Designing a minibinder against a Symbiopectobacterium pathogenicity island protein

A phenylalanine sits on an open strand edge of the target, a pathogenicity island protein from Symbiopectobacterium, offering a partner both its backbone and its ring. A 71-residue minibinder pairs its third strand with this edge and lays its first two strands across a neighbouring target helix. All structures and binding effects described here are inferred by computation, not observed in experiments.

Target sequence: MSKILIAFENKIIPRRLFYMLDLLKSIPLIQDISMPNSKGEIAMKIADLPAKGYSCNLSWILAIYLVDSCDLSLETLCYVSCLLGGHHDIHDFSCYFSDEKSWLCCVYDKKISAEVMAREIEIHLALTRYFRYLILSKQHPCQVKEYEAI

Starting binder, the initial running best: GKKKIGVKILIFPTKIEGDRIYLNISIIFYEAENKKVVLMIVFRNSVKKENLEKYKEYLEKEAEKIAKELE

Co-folded model of the target and the binder:
Amino acid sequence: MSKILIAFENKIIPRRLFYMLDLLKSIPLIQDISMPNSKGEIAMKIADLPAKGYSCNLSWILAIYLVDSCDLSLETLCYVSCLLGGHHDIHDFSCYFSDEKSWLCCVYDKKISAEVMAREIEIHLALTRYFRYLILSKQHPCQVKEYEAI
Amino acid sequence: GKKKIGVKILIFPTKIEGDRIYLNISIIFYEAENKKVVLMIVFRNSVKKENLEKYKEYLEKEAEKIAKELE
């Protein structure tokens, strides 16, 4: 059975946002949690990075700031995918790219404890930093002539 | 019509154990006209070697559904 993460469908705003906000507030890495906006998005900071969250049925979707708007070509993302393909520890994720900011998103089961969610967020954050590094390295390949596609 | 969304599927075998092959999969969605990426999904799965081609066909069909939603 294939696991394909479907990026955004239209969002269903959950009716019990109070309980969900209490979970987020209990996680030390998450700060500056806002009230949901008209689209049901919850703004926050995760380790000083802009982040946002959505509640969908049985899951949280958390998005951590990746990069500002940029011209990320298919070629660049194919290169990044090749580098990620060597890591067996990579969590499932999606990235969405827009004219303003691009975000790296992971899905969290609402039934997990705050302690488990905090550990998963640290992995999510590390992945975001690594992915950003890979993008920037592709844009600046000039230091050593030995760096080649792996 | 609307902007056409292209799909690129990259499949990286990471481990083989008996008749199963373990895969890292990247699916990249881009505007066909300018090759600007709009979405990327990365995940893992495993399949029996005999089912690999059927699994690739399944991924293509599911990715096409997502591409239509992005258009």

Variant 1. Ile41Thr changes a third-strand residue that only grazes target Phe93 and Ser94. The mutation is predicted to neither help nor hurt binding, and is not kept. Threonine hydrogen-bonds to Ser94 and the Phe93 backbone, while binder Asn24 loses its bond to target His87. The new bonds may only repay the cost of removing water from the polar groups.

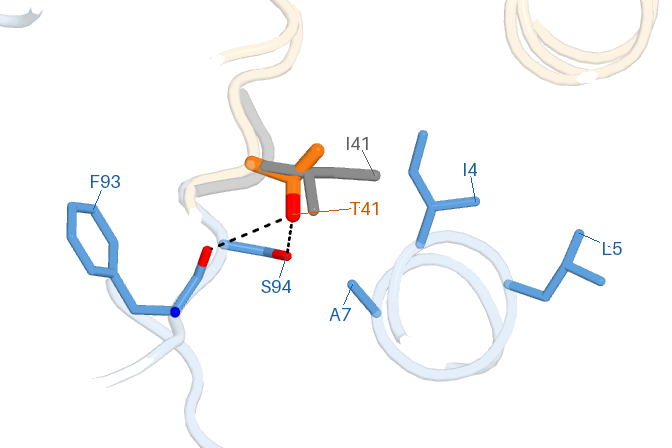
Ile41Thr near target Phe93 and Ser94, with the old side chain gray, the new one orange and target residues blue. The close-ups each come from a single predicted structure, whose polar contacts are dashed; the description keeps to bonds found in a majority of the models.

Variant 2. Val37Pro alters a loop residue that touches target Ser73, Leu74, Leu77 and Phe97 and shares a backbone hydrogen bond with Leu72. For predicted binding it is beneficial, and becomes the running best. Proline retains Ser73, Leu77 and Phe97 but, lacking an amide hydrogen, gives up the Leu72 bond. Binder Lys35 and Lys36 also lose polar contacts, while Met40 trades target Ser81 for Phe93 and Cys95. A stiffer loop may seat the following strand better.

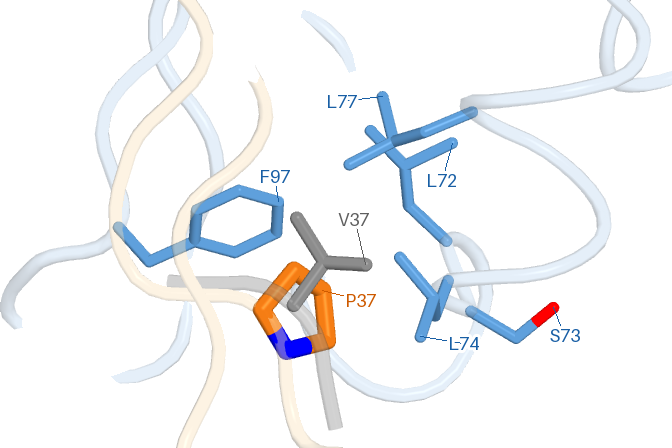
Val37Pro beside target Leu72, Ser73, Leu74, Leu77 and Phe97.

Variant 3. Met40Ile replaces a third-strand side chain lying against target Leu77, Phe93, Cys95 and Phe131. In the model, this form performs far worse than the running best. Isoleucine keeps the backbone bond to Cys95 but loses both aromatic rings, probably because its shorter, branched side chain lacks methionine's reach.

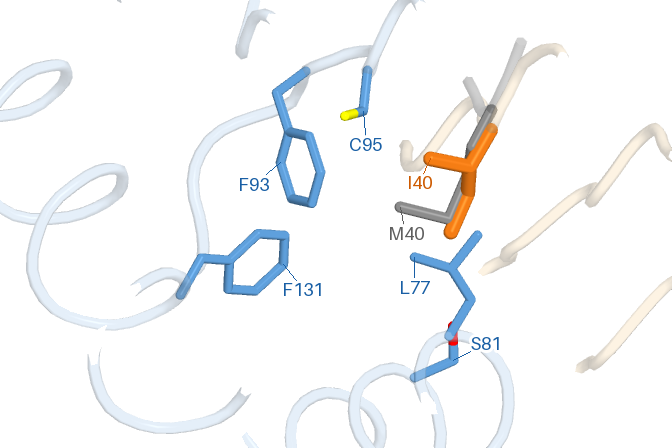
Met40Ile among target Leu77, Phe93, Cys95 and Phe131.

Variant 4. Arg44Lys changes a third-strand residue that hydrogen-bonds to the backbone of target Ile90 and forms a salt bridge with Asp92. Introducing it leaves predicted affinity essentially unchanged, so arginine stays. Lysine preserves both interactions and adds a bond from its backbone to Asp92, suggesting that either positive side chain serves.

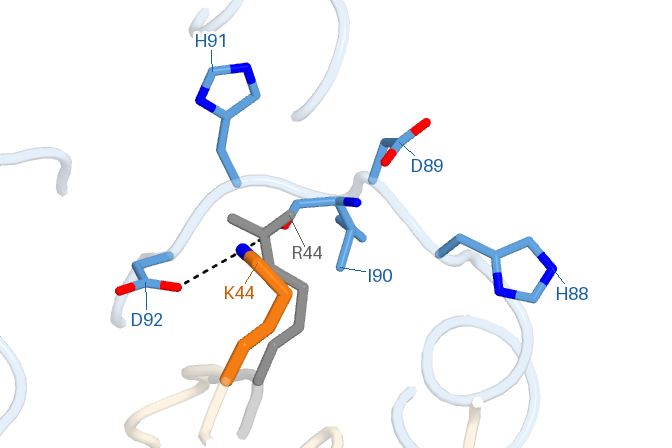
Arg44Lys near target Ile90, His91 and Asp92.

Variant 5. Asn24Met removes a second-strand amide that, in the running best, bonds to the backbone of target Leu84 and touches Gly85. Computed binding is neither helped nor hurt, and asparagine stays. Methionine rests against both residues, while binder Met40 loses target Phe93. Nonpolar contact may roughly compensate for what is lost.

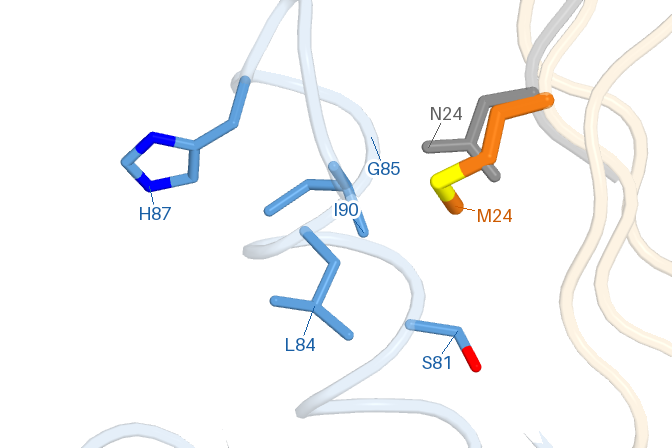
Asn24Met beside target Leu84, Gly85 and His87.

Variant 6. Pro37Tyr and Arg44Ser replace the loop proline touching target Ser73, Leu77 and Phe97 and the arginine holding Ile90 and Asp92. For predicted binding, the pair is detrimental. Tyrosine spreads across target Leu72, Leu77 and Cys95 through Phe97, hydrogen-bonding to Ser102 and the Tyr96 backbone. Serine scarcely reaches Asp92, and binder Met40 loses target Phe93. The missing salt bridge or a looser loop could outweigh tyrosine's gains.

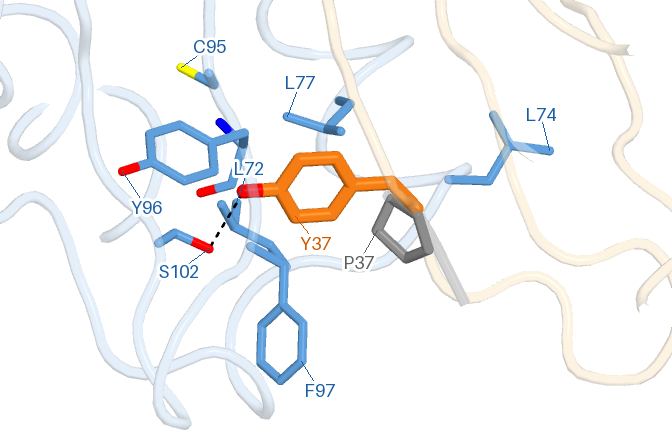
Pro37Tyr among target Leu72, Leu77, Tyr96, Phe97 and Ser102.

Variant 7. Leu39His changes the third-strand residue resting on target Tyr96. This form is expected to perform worse than the running best. Histidine bonds to the backbone of target Cys95 but abandons Tyr96, and binder Val38 loses its backbone bond to target Phe97. The polar contact seems a poor exchange for hydrophobic packing and strand pairing.

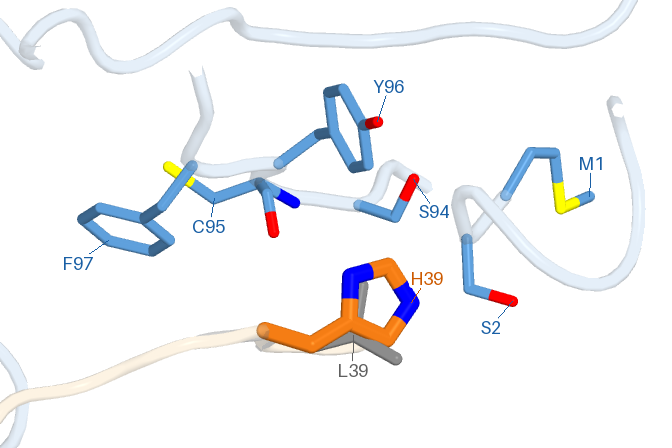
Leu39His beside target Cys95, Tyr96 and Phe97.

Variant 8. Leu39Phe puts a larger, aromatic side chain at the same contact with target Tyr96. Introducing it decreases predicted affinity. Phenylalanine touches Ser94 as well as Tyr96, but binder Val38 again loses its backbone bond, and Met40 loses target Phe131. Both rings tried here appear to disturb the strand pairing that leucine permits.

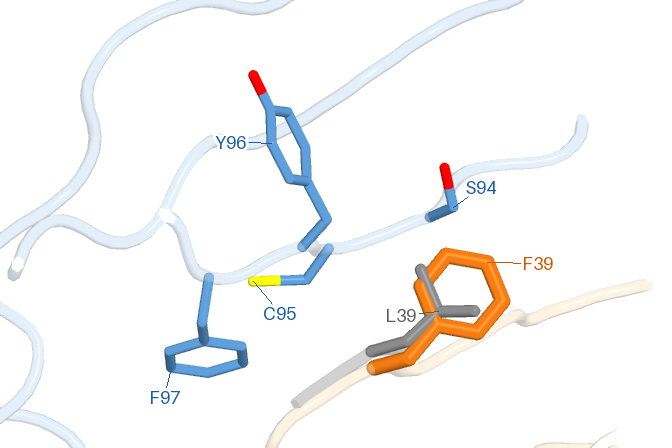
Leu39Phe beside target Ser94, Tyr96 and Phe97.

Variant 9. Asn24Asp adds a negative charge where the binder meets target Leu84 and Gly85, and Pro37Ile replaces the proline against Ser73, Leu77 and Phe97. Together they greatly hurt predicted binding. The model finds no reliable placement for the binder, so contacts cannot explain the loss. Aspartate's inability to donate a side-chain hydrogen bond and a more flexible loop are both possible causes.

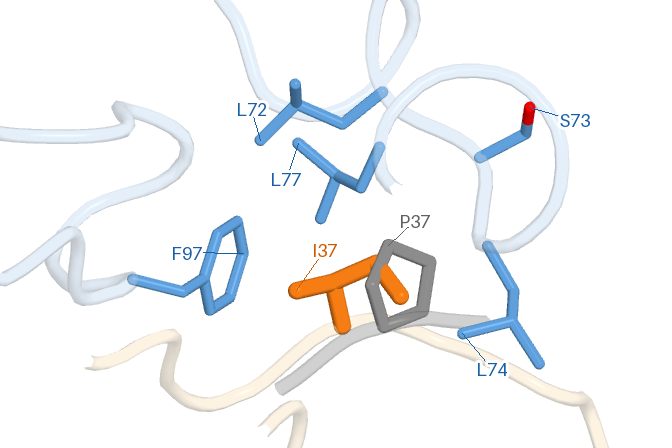
Pro37Ile with target Ser73, Leu77 and Phe97.

Variant 10. Ile28Asn changes a second-strand residue covering target Leu74, Leu77 and Cys78, while Pro37Leu alters the adjacent contact with Ser73, Leu77 and Phe97. The combination is strongly detrimental to computed binding. No trustworthy complex emerges. A polar amide probably suits that hydrophobic helix face poorly, but its effect cannot be separated from the loss of proline.

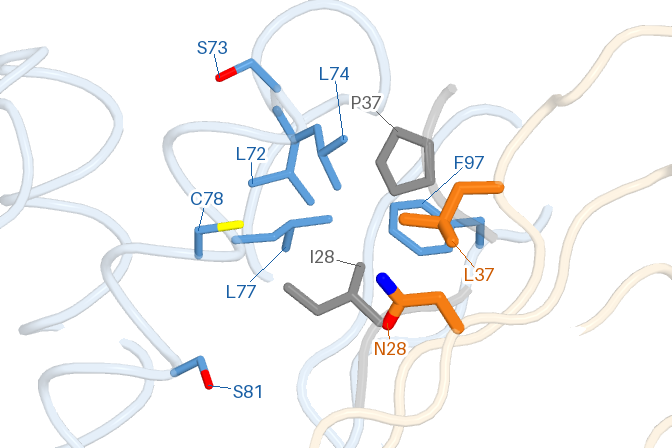
Pro37Leu and Ile28Asn with target Leu74, Leu77, Cys78 and Phe97.

Variant 11. Tyr30Phe removes the hydroxyl from a second-strand ring leaning on target Leu74. In the model, this form performs on a par with the running best and is not adopted. Phenylalanine makes the same contact, so the hydroxyl appears dispensable.

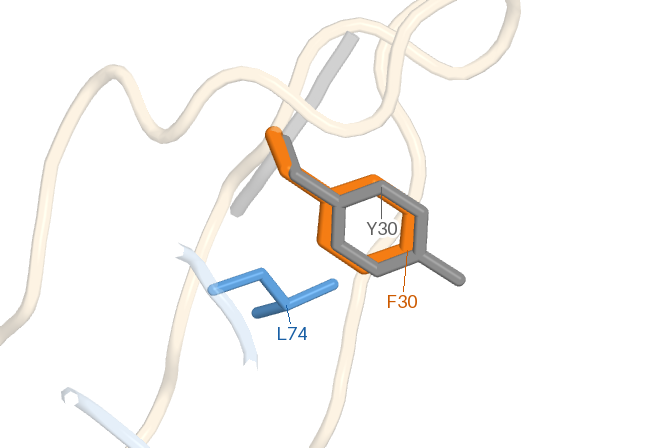
Tyr30Phe next to target Leu74.

Variant 12. Leu10Val shortens a first-strand side chain touching target Cys78. Introducing it lowers predicted affinity. Valine merely brushes target Cys82; binder Phe12 and Ser26 lose their contacts with target Ser81, and binder Thr14 leaves target His88. The shorter branch may change how the whole sheet sits on the helix.

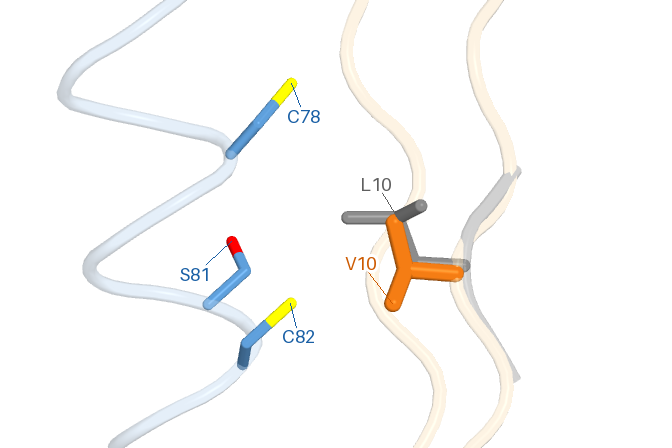
Leu10Val near target Cys78, Ser81 and Cys82.

Variant 13. Phe12Glu substitutes a charged side chain for the first-strand ring covering target Ser81, Cys82 and Gly85. It severely hurts predicted binding. Glutamate makes only a glancing contact with Cys82, and the binder shifts, with losses that include its Ser26 bond to target Ser81 and its Met40 contact with target Phe131. Glycine leaves a flat patch on a helix, which likely suits a ring and offers a carboxylate little.

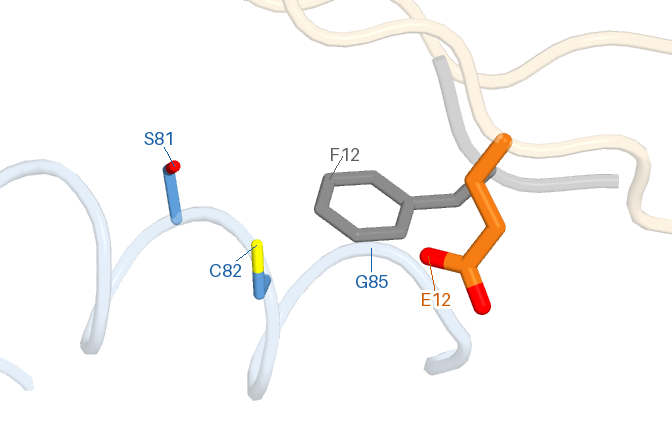
Phe12Glu with target Ser81, Cys82 and Gly85.

Variant 14. Phe12Ala removes that same ring, and Ile28Glu places a charge at the contact with target Leu74, Leu77 and Cys78. For modelled binding, the pair is highly detrimental. The binder's position becomes too uncertain to assign contacts. Stripping hydrophobic cover from both ends of the target helix is a plausible cause, though each mutation's share is unknown.

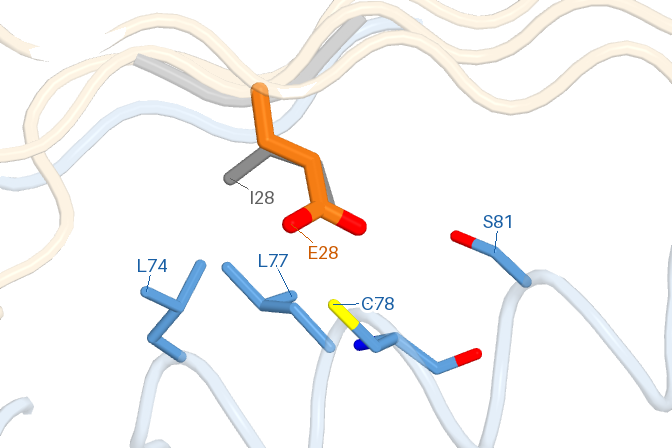
Ile28Glu, with the variant overlaid on the earlier design's pose, near target Leu74, Leu77 and Cys78.

Variant 15. Val42Phe enlarges a third-strand residue that touches target Phe93 and pairs with its backbone; Glu62Arg reverses a charge on the binder's helix, with no lasting target contact. This form is predicted to perform better than the running best, and both mutations are carried forward. Phe42 keeps the Phe93 interactions and extends to target Leu84, Gly85 and Ile90. Binder Lys8 gains target Leu74, while binder Leu10 loses target Cys78. Arg62 makes no lasting contact either, so the ring's fuller packing is the likelier explanation, although no variant isolates it.

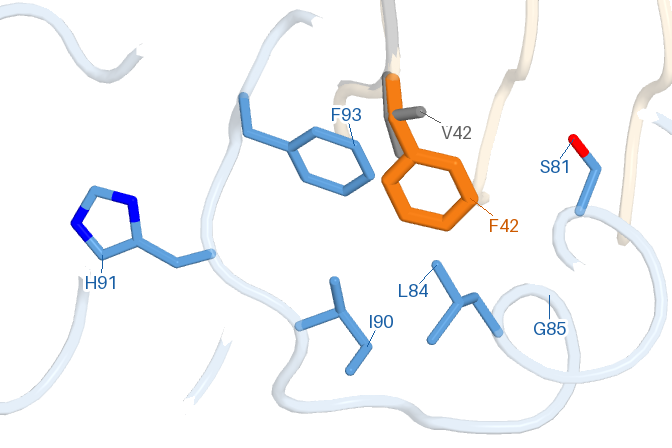
Val42Phe among target Leu84, Gly85, Ile90 and Phe93.

Variant 16. Ser26Lys replaces a small second-strand residue hydrogen-bonded to target Ser81. Introducing it sharply decreases predicted affinity. Lysine touches Ser81 without the bond, binder Phe12 loses that serine, and binder Lys8 and Ile28 lose target Leu74. There is probably too little room between sheet and helix for a long, charged chain.

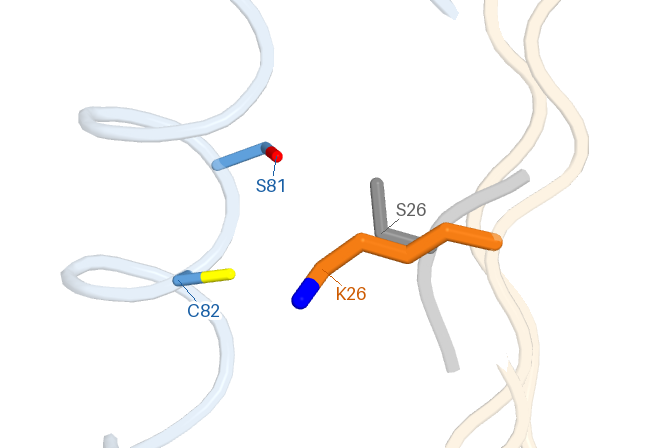
Ser26Lys beside target Ser81 and Cys82.

Variant 17. Pro13Ala changes a first-strand residue with no persistent target contact, and Met40Phe replaces the side chain against target Leu77, Phe93, Cys95 and Phe131. Together they hurt computed binding. Ala13 remains disengaged and Phe40 keeps methionine's partners. Binder Asn24 gains a bond to target Leu84, but binder Val38 loses its pairing with target Phe97. The rigid ring may strain the paired strands, though removing proline could also contribute.

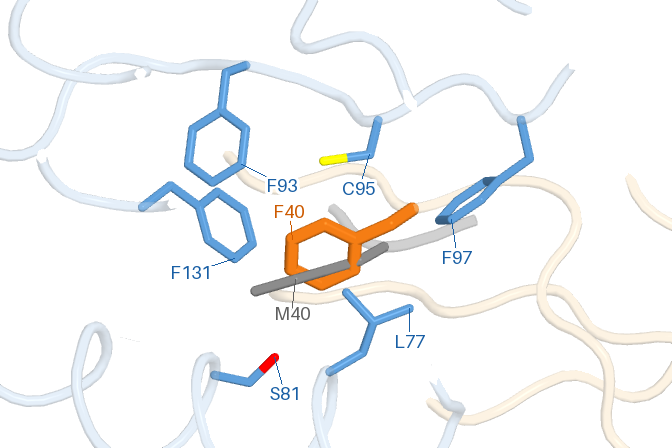
Met40Phe among target Leu77, Phe93, Cys95 and Phe131.

Variant 18. Phe12Ile replaces the ring over target Ser81, Cys82 and Gly85, while Pro37Val restores the original loop residue at Ser73, Leu77 and Phe97. The pair is strongly detrimental to predicted binding. Isoleucine misses Ser81, valine exchanges Ser73 for target Leu74, and binder Lys8 and Lys35 both lose that leucine. Variant 2 suggests that the reversion costs something, and losing the flat ring probably adds to it.

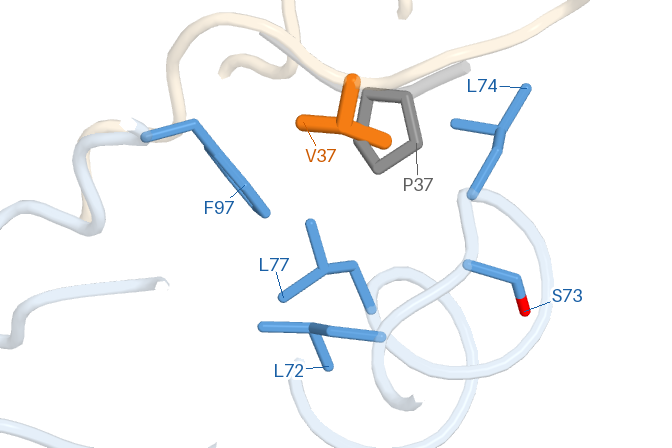
Pro37Val beside target Ser73, Leu74, Leu77 and Phe97.

Variant 19. Tyr30Ala cuts the second-strand side chain on target Leu74 down to a methyl group. This form is modelled as on a par with the running best, so tyrosine stays. Alanine still reaches Leu74, although binder Lys8 no longer does. The ring, like its hydroxyl, seems to contribute little.

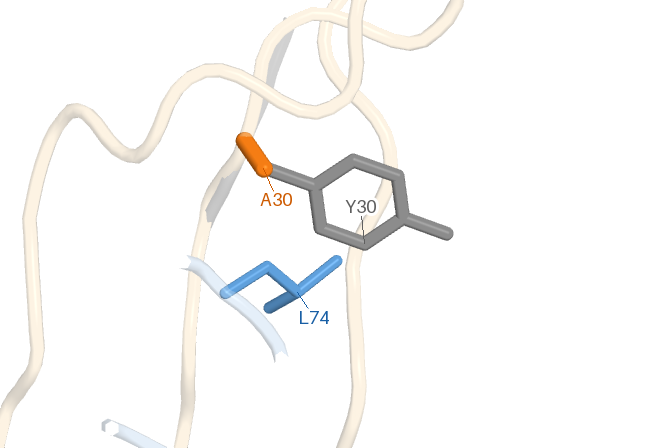
Tyr30Ala next to target Leu74.

The best design overall carries Val37Pro, Val42Phe and Glu62Arg. It is predicted to bind far better than the starting binder, with a confidently modelled interface.

Final binder: GKKKIGVKILIFPTKIEGDRIYLNISIIFYEAENKKPVLMIFFRNSVKKENLEKYKEYLEKRAEKIAKELE

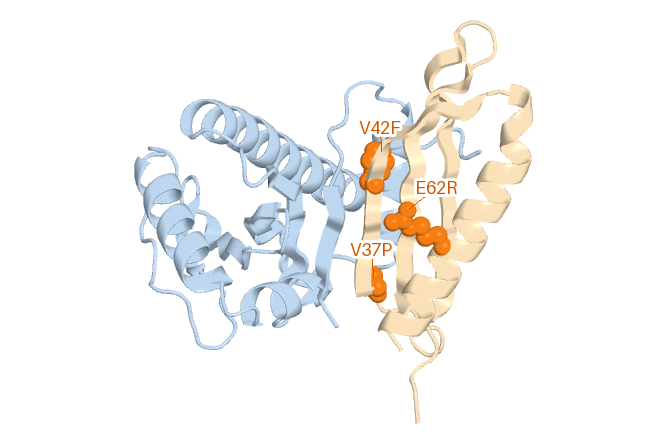
The final complex, with the target pale blue, the binder pale orange and the side chains changed by Val37Pro, Val42Phe and Glu62Arg as orange spheres.

The predictions favor a binder that extends the target's sheet, pairing binder residues 38, 40 and 42 with the backbones of target Phe97, Cys95 and Phe93. Along this stretch they prefer proline at 37, leucine at 39 and a long, flexible methionine at 40. Phenylalanine at 42 also looks favorable, though it is tested only alongside Arg62, and either arginine or lysine at 44 can meet target Asp92.

Over the target helix, the models favor a ring at binder position 12, leucine over valine at 10, a small hydrogen-bonding serine at 26 and probably a hydrophobic residue at 28. Binder positions 24, 30 and 41 tolerate the single mutations tried. The predictions argue against placing charge at 12, 26 or probably 28, shortening the side chain at 40, and adding rings that disturb strand pairing, even when they bring new contacts.